Researcher: Which surface does this antibody Fv cover on its target, small ribosomal subunit protein uS12 from Rickettsia bellii?

The target sequence is: MPTYNQLVRFKRKSKVRKTKSPALEANPFKSGVCLVVKTVTPKKPNSALRKVATVRLSNKRTVNVYIPGEKHSVKEHDRVLVRGGQVPDLPGVKYHVVLGAYDIAGVKGRKQGRSRYGAPRKQVVATKK

The starting antibody is: VH: EVQLVQSGAEVKKPGSSVKVSCKASGGTFSNFEISWVRQAPGQGLEWMGAILPGFAFTNYAQKFQGRVTITADESTSTAYMELSSLRSEDTAVYYCARRQPRSEALAYWGQGTLVTVSS VL: NFMLTQPHSVSESPGKTVTISCTRSSGDEELLGYQWYQQRPGSAPTTVIYEDNKRPSGVPDRFSGSIDSSSNSASLTISGLKTEDEADYYCQSTIFESDTRIFGGGTKLTVL

Co-folded model of the target and the binder:
Amino acid sequence: MPTYNQLVRFKRKSKVRKTKSPALEANPFKSGVCLVVKTVTPKKPNSALRKVATVRLSNKRTVNVYIPGEKHSVKEHDRVLVRGGQVPDLPGVKYHVVLGAYDIAGVKGRKQGRSRYGAPRKQVVATKK
Amino acid sequence: EVQLVQSGAEVKKPGSSVKVSCKASGGTFSNFEISWVRQAPGQGLEWMGAILPGFAFTNYAQKFQGRVTITADESTSTAYMELSSLRSEDTAVYYCARRQPRSEALAYWGQGTLVTVSS
Amino acid sequence: NFMLTQPHSVSESPGKTVTISCTRSSGDEELLGYQWYQQRPGSAPTTVIYEDNKRPSGVPDRFSGSIDSSSNSASLTISGLKTEDEADYYCQSTIFESDTRIFGGGTKLTVL
Repeated sequence: MPTYNQLVRFKRKSKVRKTKSPALEANPFKSGVCLVVKTVTPKKPNSALRKVATVRLSNKRTVNVYIPGEKHSVKEHDRVLVRGGQVPDLPGVKYHVVLGAYDIAGVKGRKQGRSRYGAPRKQVVATKK
Repeated sequence: EVQLVQSGAEVKKPGSSVKVSCKASGGTFSNFEISWVRQAPGQGLEWMGAILPGFAFTNYAQKFQGRVTITADESTSTAYMELSSLRSEDTAVYYCARRQPRSEALAYWGQGTLVTVSS
Repeated sequence: NFMLTQPHSVSESPGKTVTISCTRSSGDEELLGYQWYQQRPGSAPTTVIYEDNKRPSGVPDRFSGSIDSSSNSASLTISGLKTEDEADYYCQSTIFESDTRIFGGGTKLTVL
């Protein structure tokens, strides 16, 4: 089986459309392990501090991942699920942690609990890996 | 307290399929990985695959790829494992087990479901 | 080709100490820690060690786990053996790259 490097180098000589989430390798999700959690200051004044995790994905790529929400407790070594999602205020952050997956708590106070039925995620695509 | 209750024992003929259910109670169902592990008589534990129910995110052991399908129904808090093209060596106790938060441990196990494949 | 190898059986006398090894095959795969399960006949497994060396609540402190990177192994040590410790023991890890779990072949502990 050719590796992804061989696919990129030898089979894609035509113009390749650049994905916004290259580390996911065309999957809607990838699992990973949190290496570092850090707080970053966005460029805009008076903006709240943002939390970003450095995550090692299961395909061995390391990415910076936005942690949405206010009252989370992401720690080093937490297992996480990562989705695509640009963060305009944070250059170089192209991914989000998925709340309510693995070690990350969902949004507390949901009226009907965790509902993937209201989420825009591609649940059917996830089952077809 | 988390509890996993599985469907009852089944007797199947070679070439057929079996679908075992695993109903979770206590705690949150949708965001915690549920694994399926089997154990043939007198043999060790063998991981078959897992699902993250809220996201229908599945992963299968290579040995079972193509024969196993793991699904979940959030409305009933129930996971399912279906194994097709059964053979006599598929005779085993099938367990569901739930991942512990902040660990790769399978902390909560169902009682097991004996599936017997015989002609 | 990744495997976790355990001795098929070990035995020791009450009050003594036993160590059960879990040796991985060579390879590049990253493991997400080692777990140890105890299983008595007719029962589902229960966790006695997780994340290499941590004990769940209710597990006696005579159970301990360790890693030895020089021998590519994890170990379960049970001190002060009691007859109730007689059971099968399985090590388990998770292969990061494939998100798959693997179990060792299991070790039957006999307390004589």

Modeller: It covers a patch of strands and adjoining loops. The heavy chain lies over target Leu81 and the loop from Val98 to Asp103, while acidic light-chain residues meet target Arg56, Lys60 and Arg79. Numbering runs sequentially along each chain. All structures and binding outcomes here are computer predictions, not measurements.

Researcher: What comes of heavy-chain Asn31 to Ile, Glu33 to Trp and Thr58 to Tyr?

Modeller: Asn31 touches target Gly100 and bonds backbone to backbone with Tyr102; the other two graze target Tyr102 and Thr127, respectively. Predicted binding is far weaker, and no reliable pose emerges to explain why.

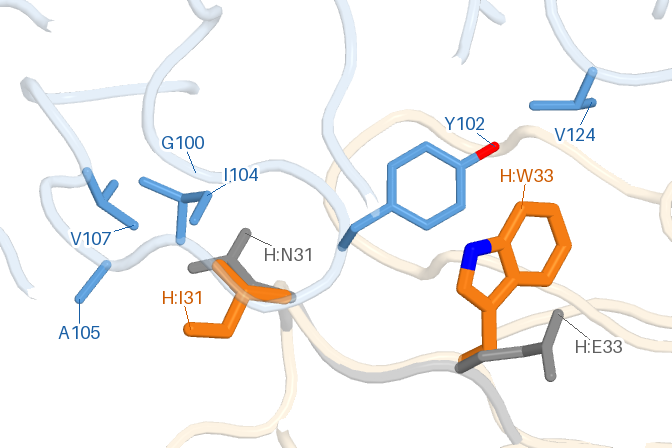
Heavy-chain Asn31 to Ile and Glu33 to Trp near target Gly100 and Tyr102, with old side chains gray, new ones orange and target residues blue. Each close-up shows one of several predicted models, with close polar atoms joined by dashes; the text goes by what most predictions agree on, which may be fewer bonds.

Researcher: And heavy-chain Phe55 to Glu, with light-chain Leu32 to Trp and Phe96 to Trp?

Modeller: Phe55 rests on target Leu81 and Val98, Leu32 on target Val33 and Arg79, and Phe96 on the strands around target Val33 and Leu57. Predicted affinity is much lower. The pose is uncertain, but charge against a nonpolar patch or oversized rings could be responsible.

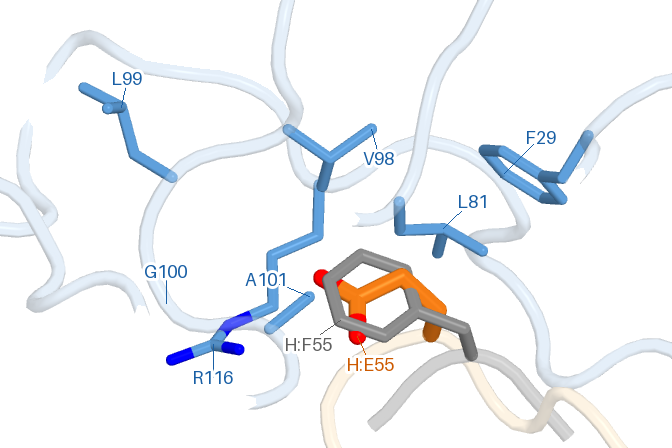
Heavy-chain Phe55 to Glu near target Leu81 and Val98.

Researcher: What about heavy-chain Asn31 to Arg and Leu52 to Val, with light-chain Phe96 to Leu?

Modeller: The old residues contact target Gly100, Tyr102 and those strands, respectively. Predicted binding is stronger, making this mutant the incumbent, the design to build on. Arg31 spreads along the target loop to Ala105, hydrogen-bonding to its backbone; Val52 retains target Tyr102, while Leu96 loses target Gly32 and Val33. Broader loop contact may help, though no substitution is isolated.

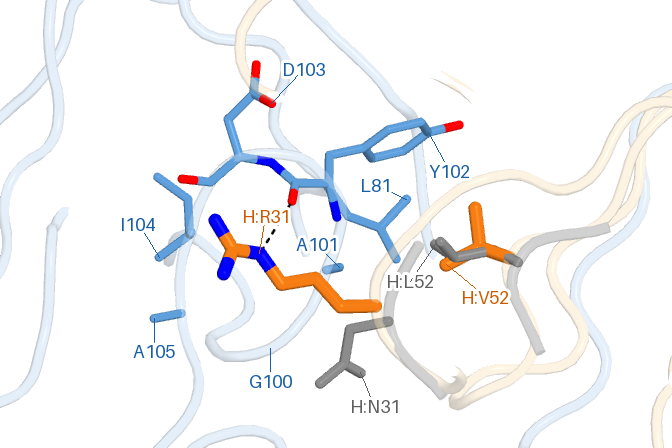
Heavy-chain Asn31 to Arg and Leu52 to Val along target Gly100 through Ala105.

Researcher: Heavy-chain Ala56 to Asn and Asn59 to Gln, with light-chain Glu30 to Trp?

Modeller: Ala56 brushes target Gln123, Asn59 has no lasting partner, and Glu30 forms a salt bridge with target Arg56. Predicted affinity is about unchanged, so the incumbent stays. Trp30 lies against target Val33, Leu35 and Arg56, perhaps trading charge pairing for comparable packing.

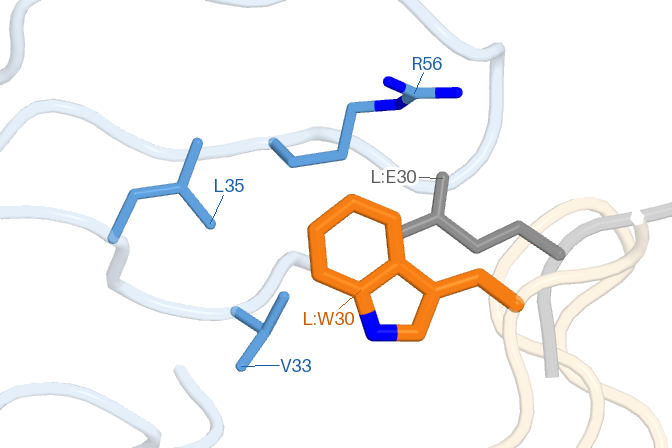
Light-chain Glu30 to Trp beside target Val33, Leu35 and Arg56.

Researcher: How about heavy-chain Arg31 to Asn and Val52 to Ile, with light-chain Glu97 to Asp?

Modeller: Arg31 lines the target loop, Val52 touches target Tyr102, and Glu97 pairs with target Lys60. The combination is predicted to be harmful. Ile52 and Asp97 keep those partners, but Asn31 covers less of the loop in a shifted pose, a loss that may go uncompensated here.

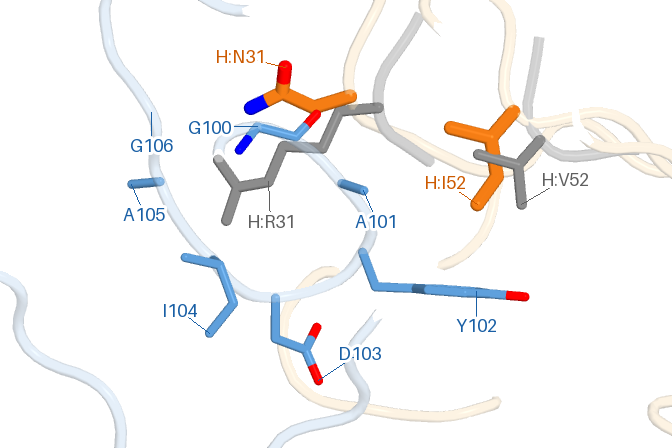
Heavy-chain Arg31 to Asn and Val52 to Ile near target Gly100 and Tyr102.

Researcher: Heavy-chain Ala56 to Val and Asn59 to Asp, with light-chain Asp99 to Glu?

Modeller: The first two hardly engage, whereas Asp99 hydrogen-bonds to target Ser31 and pairs with Arg79. Modelled binding is much weaker. Glu99 keeps both partners and adds target Arg121, but the pose moves and heavy-chain Arg31 loses its backbone-to-backbone bond with target Tyr102. New salt bridges may not repay that disruption.

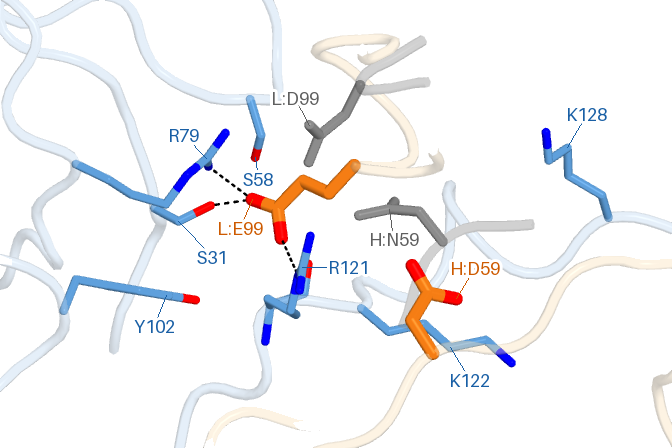
Light-chain Asp99 to Glu and heavy-chain Asn59 to Asp near target Arg79, Arg121 and Lys122.

Researcher: What of heavy-chain Arg31 to Asn and Phe55 to Tyr, with light-chain Glu97 to Asp?

Modeller: Arg31 holds the target loop, Phe55 the patch around target Phe29, Leu81 and Val98, and Glu97 target Lys60. Predicted affinity is slightly higher, and this becomes the incumbent. Tyr55 hydrogen-bonds to the target backbone at Leu99, Asn31 does so at Ile104, and Asp97 keeps the salt bridge. The earlier Asn31 and Asp97 mutant carried Ile52 and Phe55, so the advantage over it presumably lies in Val52, the tyrosine hydroxyl or both.

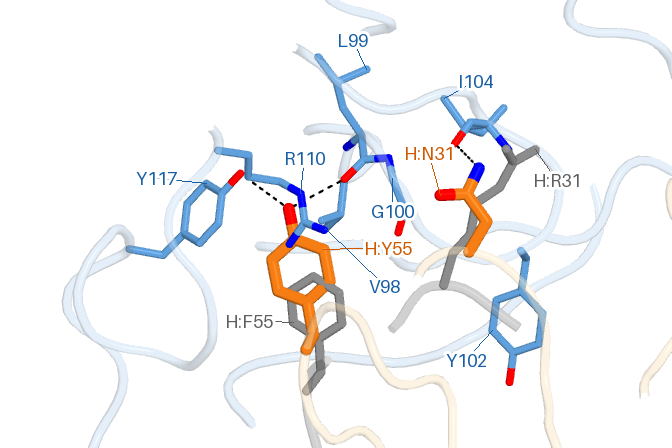
Heavy-chain Phe55 to Tyr and Arg31 to Asn near target Leu99, Tyr102 and Ile104.

Researcher: Heavy-chain Phe32 to Tyr and Val52 to Ile, with light-chain Thr94 to Tyr?

Modeller: Phe32 skims target Tyr102, Val52 contacts target Ala101 and Tyr102, and Thr94 just reaches target Arg79. These are predicted to be harmless, without displacing the incumbent. Tyr94 hydrogen-bonds to target Arg79 while Ile52 loses target Ala101, so gains and losses may cancel.

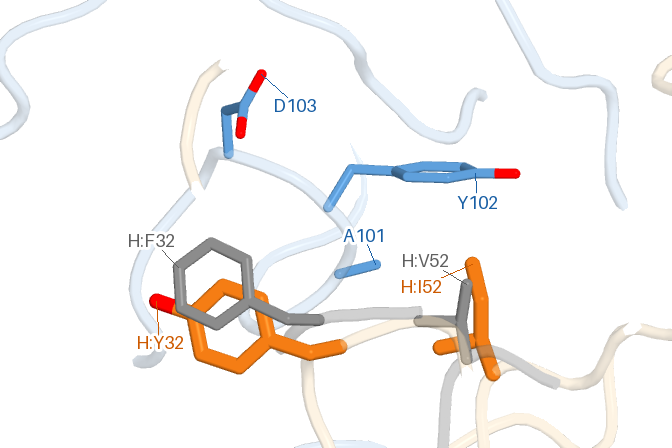
Heavy-chain Val52 to Ile and Phe32 to Tyr beside target Ala101 and Tyr102.

Researcher: And heavy-chain Glu104 to Asp, with light-chain Asp97 to Glu and Asp99 to Gly?

Modeller: Glu104 and Asp99 both pair with target Arg79, and Asp97 with target Lys60. Predicted affinity falls steeply. There is no dependable pose, but shortening one acid and removing another plausibly leaves target Arg79 poorly matched.

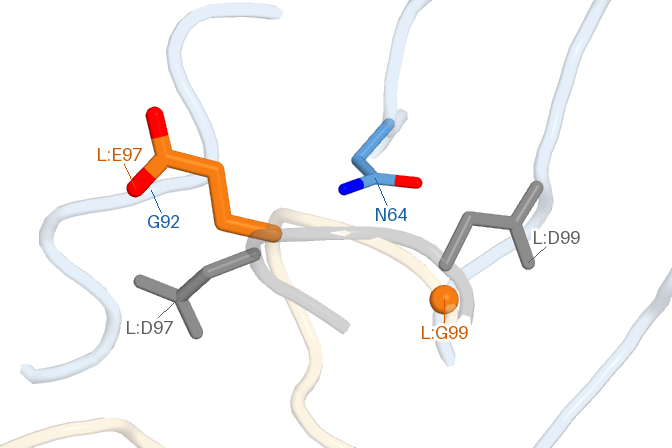
Light-chain Asp97 to Glu and Asp99 to Gly, with target Asn64 and Gly92.

Researcher: Heavy-chain Val52 to Ile, with light-chain Leu96 to Trp and Ser98 to Gln?

Modeller: Val52 meets target Ala101 and Tyr102, Leu96 covers target Arg56 through Ser58, and light-chain Ser98 grazes target Ser58. Binding is predicted to be far weaker, with no trustworthy pose. Both Trp96 mutants behave this way, suggesting excess bulk, although each carries other substitutions.

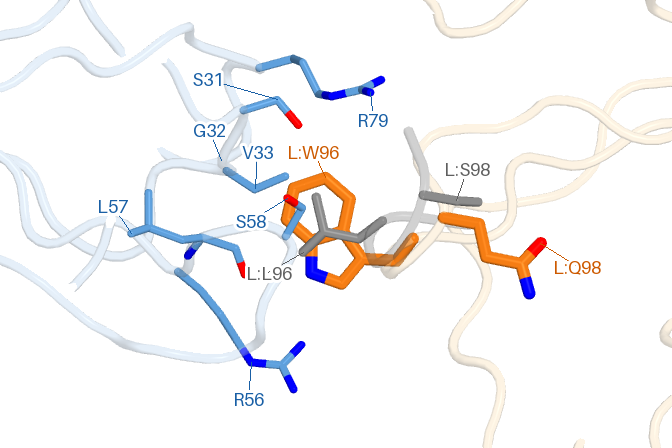
Light-chain Leu96 to Trp and Ser98 to Gln near target Arg56 through Ser58.

Researcher: What happens with heavy-chain Phe32 to Met, Tyr55 to Gln and Arg102 to His?

Modeller: Phe32 brushes target Tyr102, Tyr55 covers the nonpolar patch, and Arg102 pairs with target Asp78. Predicted binding holds roughly level, and the incumbent remains. Gln55 keeps most of the patch, Met32 settles against target Tyr102, and His102 hydrogen-bonds to target Lys75 and Asp78, possibly offsetting the lost salt bridge.

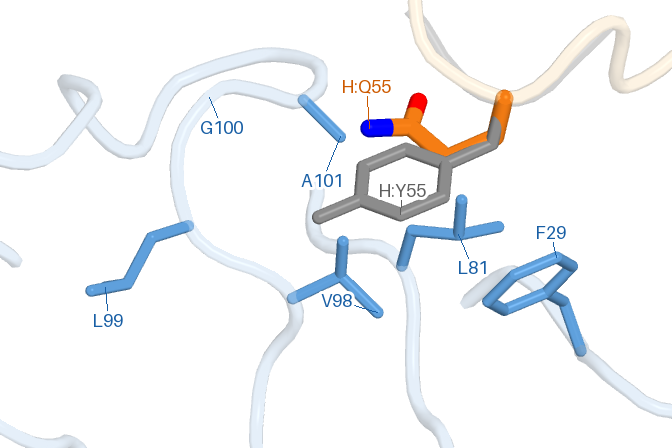
Heavy-chain Tyr55 to Gln beside target Phe29, Leu81 and Val98.

Researcher: Heavy-chain Val52 to Leu and Tyr55 to Phe, with light-chain Leu96 to Phe?

Modeller: Val52 touches target Ala101 and Tyr102, Tyr55 bonds to target Leu99, and Leu96 lies over target Arg56 through Ser58. Computed affinity is far lower. Packing largely survives, but Phe55 cannot make the hydroxyl bond, and heavy-chain Asn31 loses its bonds to target Tyr102 and Ile104. A disturbed hold on that loop may be the cause.

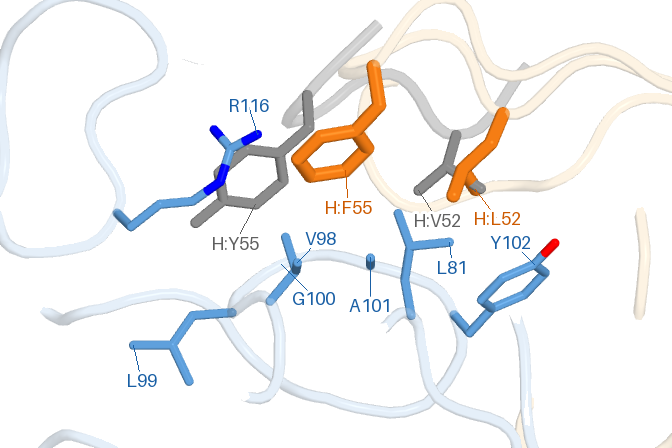
Heavy-chain Tyr55 to Phe and Val52 to Leu near target Leu99, Tyr102 and Arg116.

Researcher: And heavy-chain Val52 to Leu and Tyr55 to Phe with light-chain Asp97 to Glu instead?

Modeller: The heavy-chain pair starts on the same loop, and Asp97 on target Lys60. Predicted affinity barely moves, leaving the incumbent in place. Glu97 keeps the salt bridge, and heavy-chain Asn31 stays bonded to target Tyr102. The hydroxyl bond thus seems dispensable here; the previous drop apparently depends on light-chain positions 96 and 97 in this setting.

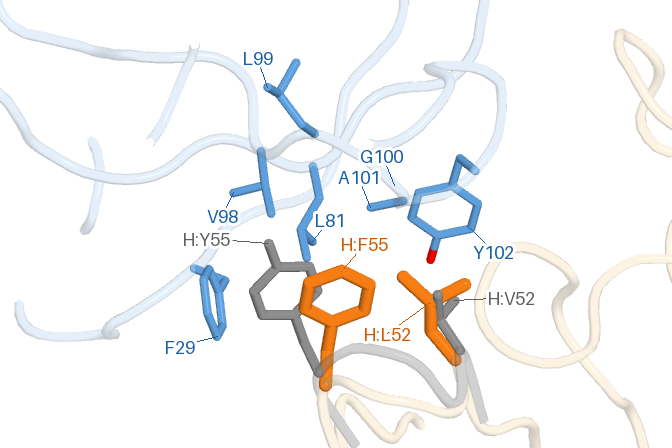
Heavy-chain Tyr55 to Phe and Val52 to Leu near target Phe29, Leu99 and Tyr102.

Researcher: Light-chain Leu96 to Gln, Ser98 to Ile and Asp99 to Tyr?

Modeller: The first two sit by target Ser58, and Asp99 holds target Ser31 and Arg79. This is predicted to be very harmful. The antibody sits differently, with Gln96 at target Val63 and Asn64, and Tyr99 at target Leu35, Thr54 and Thr62. Losing the acidic anchor may let it slide.

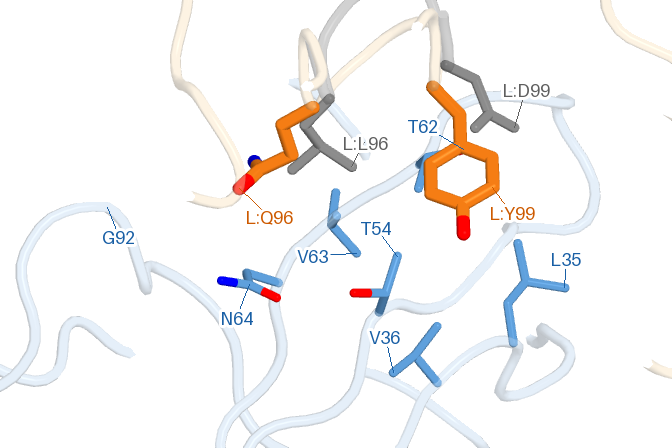
Light-chain Leu96 to Gln and Asp99 to Tyr near target Leu35, Thr54 and Val63.

Researcher: How does heavy-chain Asn31 to Trp fare with light-chain Asp28 to Tyr and Leu32 to Glu?

Modeller: Asn31 bonds to the target loop, Asp28 pairs with target Lys60, and Leu32 contacts target Val33 and Arg79. Predicted binding is weaker. Trp31 reaches target Lys108, but Tyr28 has no stable partner and Glu32 retains only target Val33. The light-chain losses may outweigh the added packing.

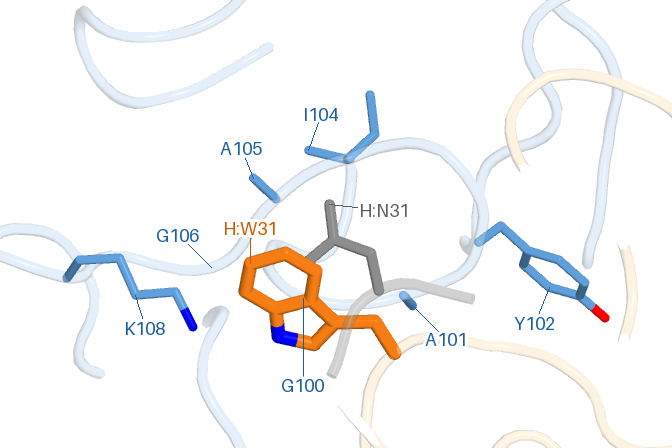
Heavy-chain Asn31 to Trp near target Gly100, Ala105 and Lys108.

Researcher: Heavy-chain Thr58 to Ser, with light-chain Asp97 to Trp and Asp99 to Tyr?

Modeller: Thr58 makes no lasting contact; the aspartates pair with target Lys60 and Arg79. The mutant has lower predicted affinity. In a different pose, the rings lie against those same residues and Tyr99 bonds to target Ser31, which probably cannot replace the salt bridges.

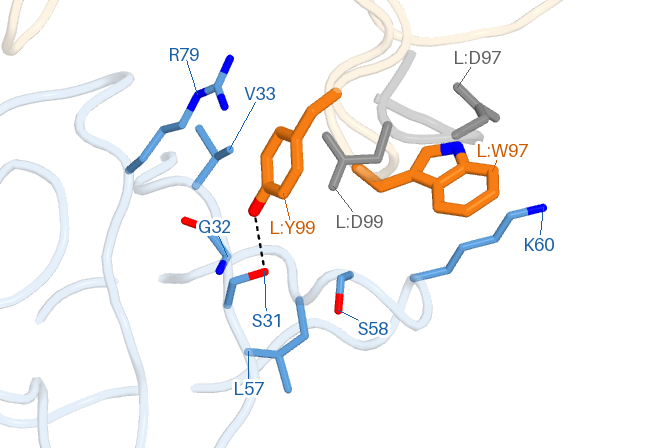
Light-chain Asp99 to Tyr and Asp97 to Trp near target Ser31, Lys60 and Arg79.

Researcher: What about light-chain Thr94 to Leu, Ile95 to Val and Leu96 to Phe?

Modeller: Thr94 grazes target Arg79, Ile95 has no regular partner, and Leu96 covers target Arg56 through Ser58. The set is predicted to be slightly helpful and gives the new incumbent. Leu94 rests against target Arg79, Val95 stays unengaged, and Phe96 exchanges target Arg56 for Gly32 and Val33. The earlier return to Phe96 lacks that reach, so the ring's value may depend on its surroundings.

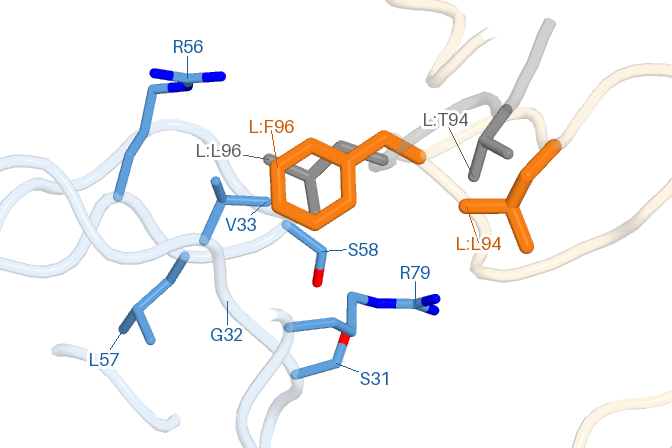
Light-chain Leu96 to Phe and Thr94 to Leu near target Gly32, Val33 and Arg79.

Researcher: Light-chain Leu94 to Thr, Phe96 to Leu and Asp97 to Glu?

Modeller: These contact target Arg79, the strands around Val33, and Lys60, respectively. Predicted binding weakens. Thr94 scarcely reaches its partner, Leu96 loses target Gly32 and Val33, and Glu97 moves its salt bridge to target Lys128. Thinner packing could explain it.

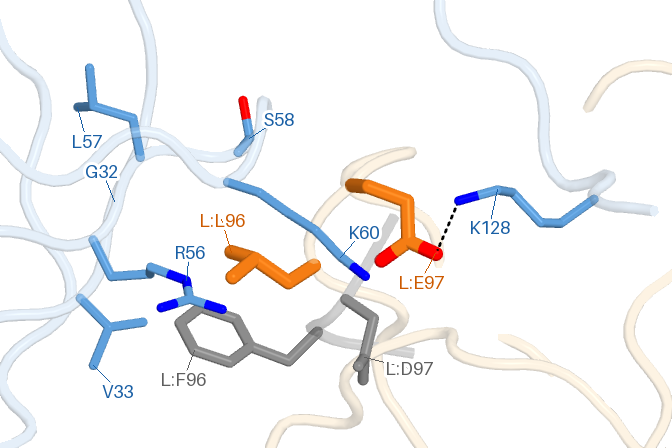
Light-chain Phe96 to Leu and Asp97 to Glu near target Val33, Lys60 and Lys128.

Researcher: Which design comes out best overall?

Modeller: The incumbent, carrying heavy-chain Val52 and Tyr55 with light-chain Leu94, Val95 and Asp97. Its predicted binding is far stronger than the starting antibody's, with moderate confidence in the interface.

Its sequence is: VH: EVQLVQSGAEVKKPGSSVKVSCKASGGTFSNFEISWVRQAPGQGLEWMGAIVPGYAFTNYAQKFQGRVTITADESTSTAYMELSSLRSEDTAVYYCARRQPRSEALAYWGQGTLVTVSS VL: NFMLTQPHSVSESPGKTVTISCTRSSGDEELLGYQWYQQRPGSAPTTVIYEDNKRPSGVPDRFSGSIDSSSNSASLTISGLKTEDEADYYCQSLVFDSDTRIFGGGTKLTVL

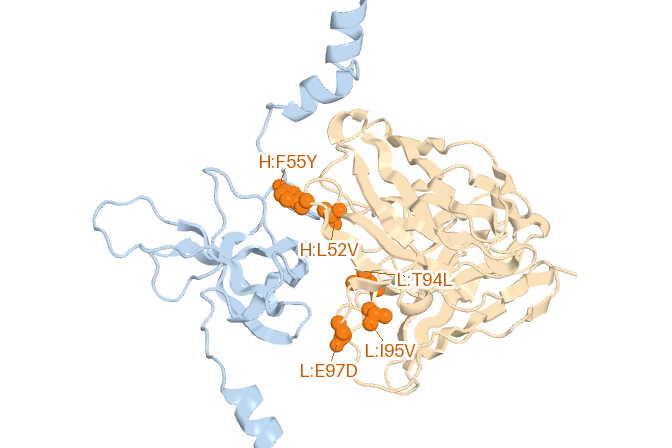
The final complex, with the target pale blue, the binder pale orange and side chains that differ from the start as orange spheres.

Researcher: What does this target want from a binder?

Modeller: The predictions favor acids facing its basic strands: heavy-chain Glu104 and light-chain Asp99 at target Arg79, and light-chain Glu30 and Asp97 around target Arg56 and Lys60. Nonpolar light-chain Leu32, Leu94 and Phe96 fill in alongside, with Leu also serving at 96 in some settings.

Around the target loop, they favor heavy-chain Asn31 bonded backbone to backbone with target Tyr102, compact Val52 beside it, and heavy-chain Tyr55 and Phe57 over the nonpolar patch. Heavy-chain Arg99 and Arg102 answer target Asp103 and Asp78, though a mutant with heavy-chain Gln55 and His102 is tolerated.

They disfavor replacing light-chain Asp99 or Leu32, putting Trp at light-chain 96, and gaining contacts at the expense of that backbone bond. Because substitutions always come in groups, these single-position preferences remain inferences.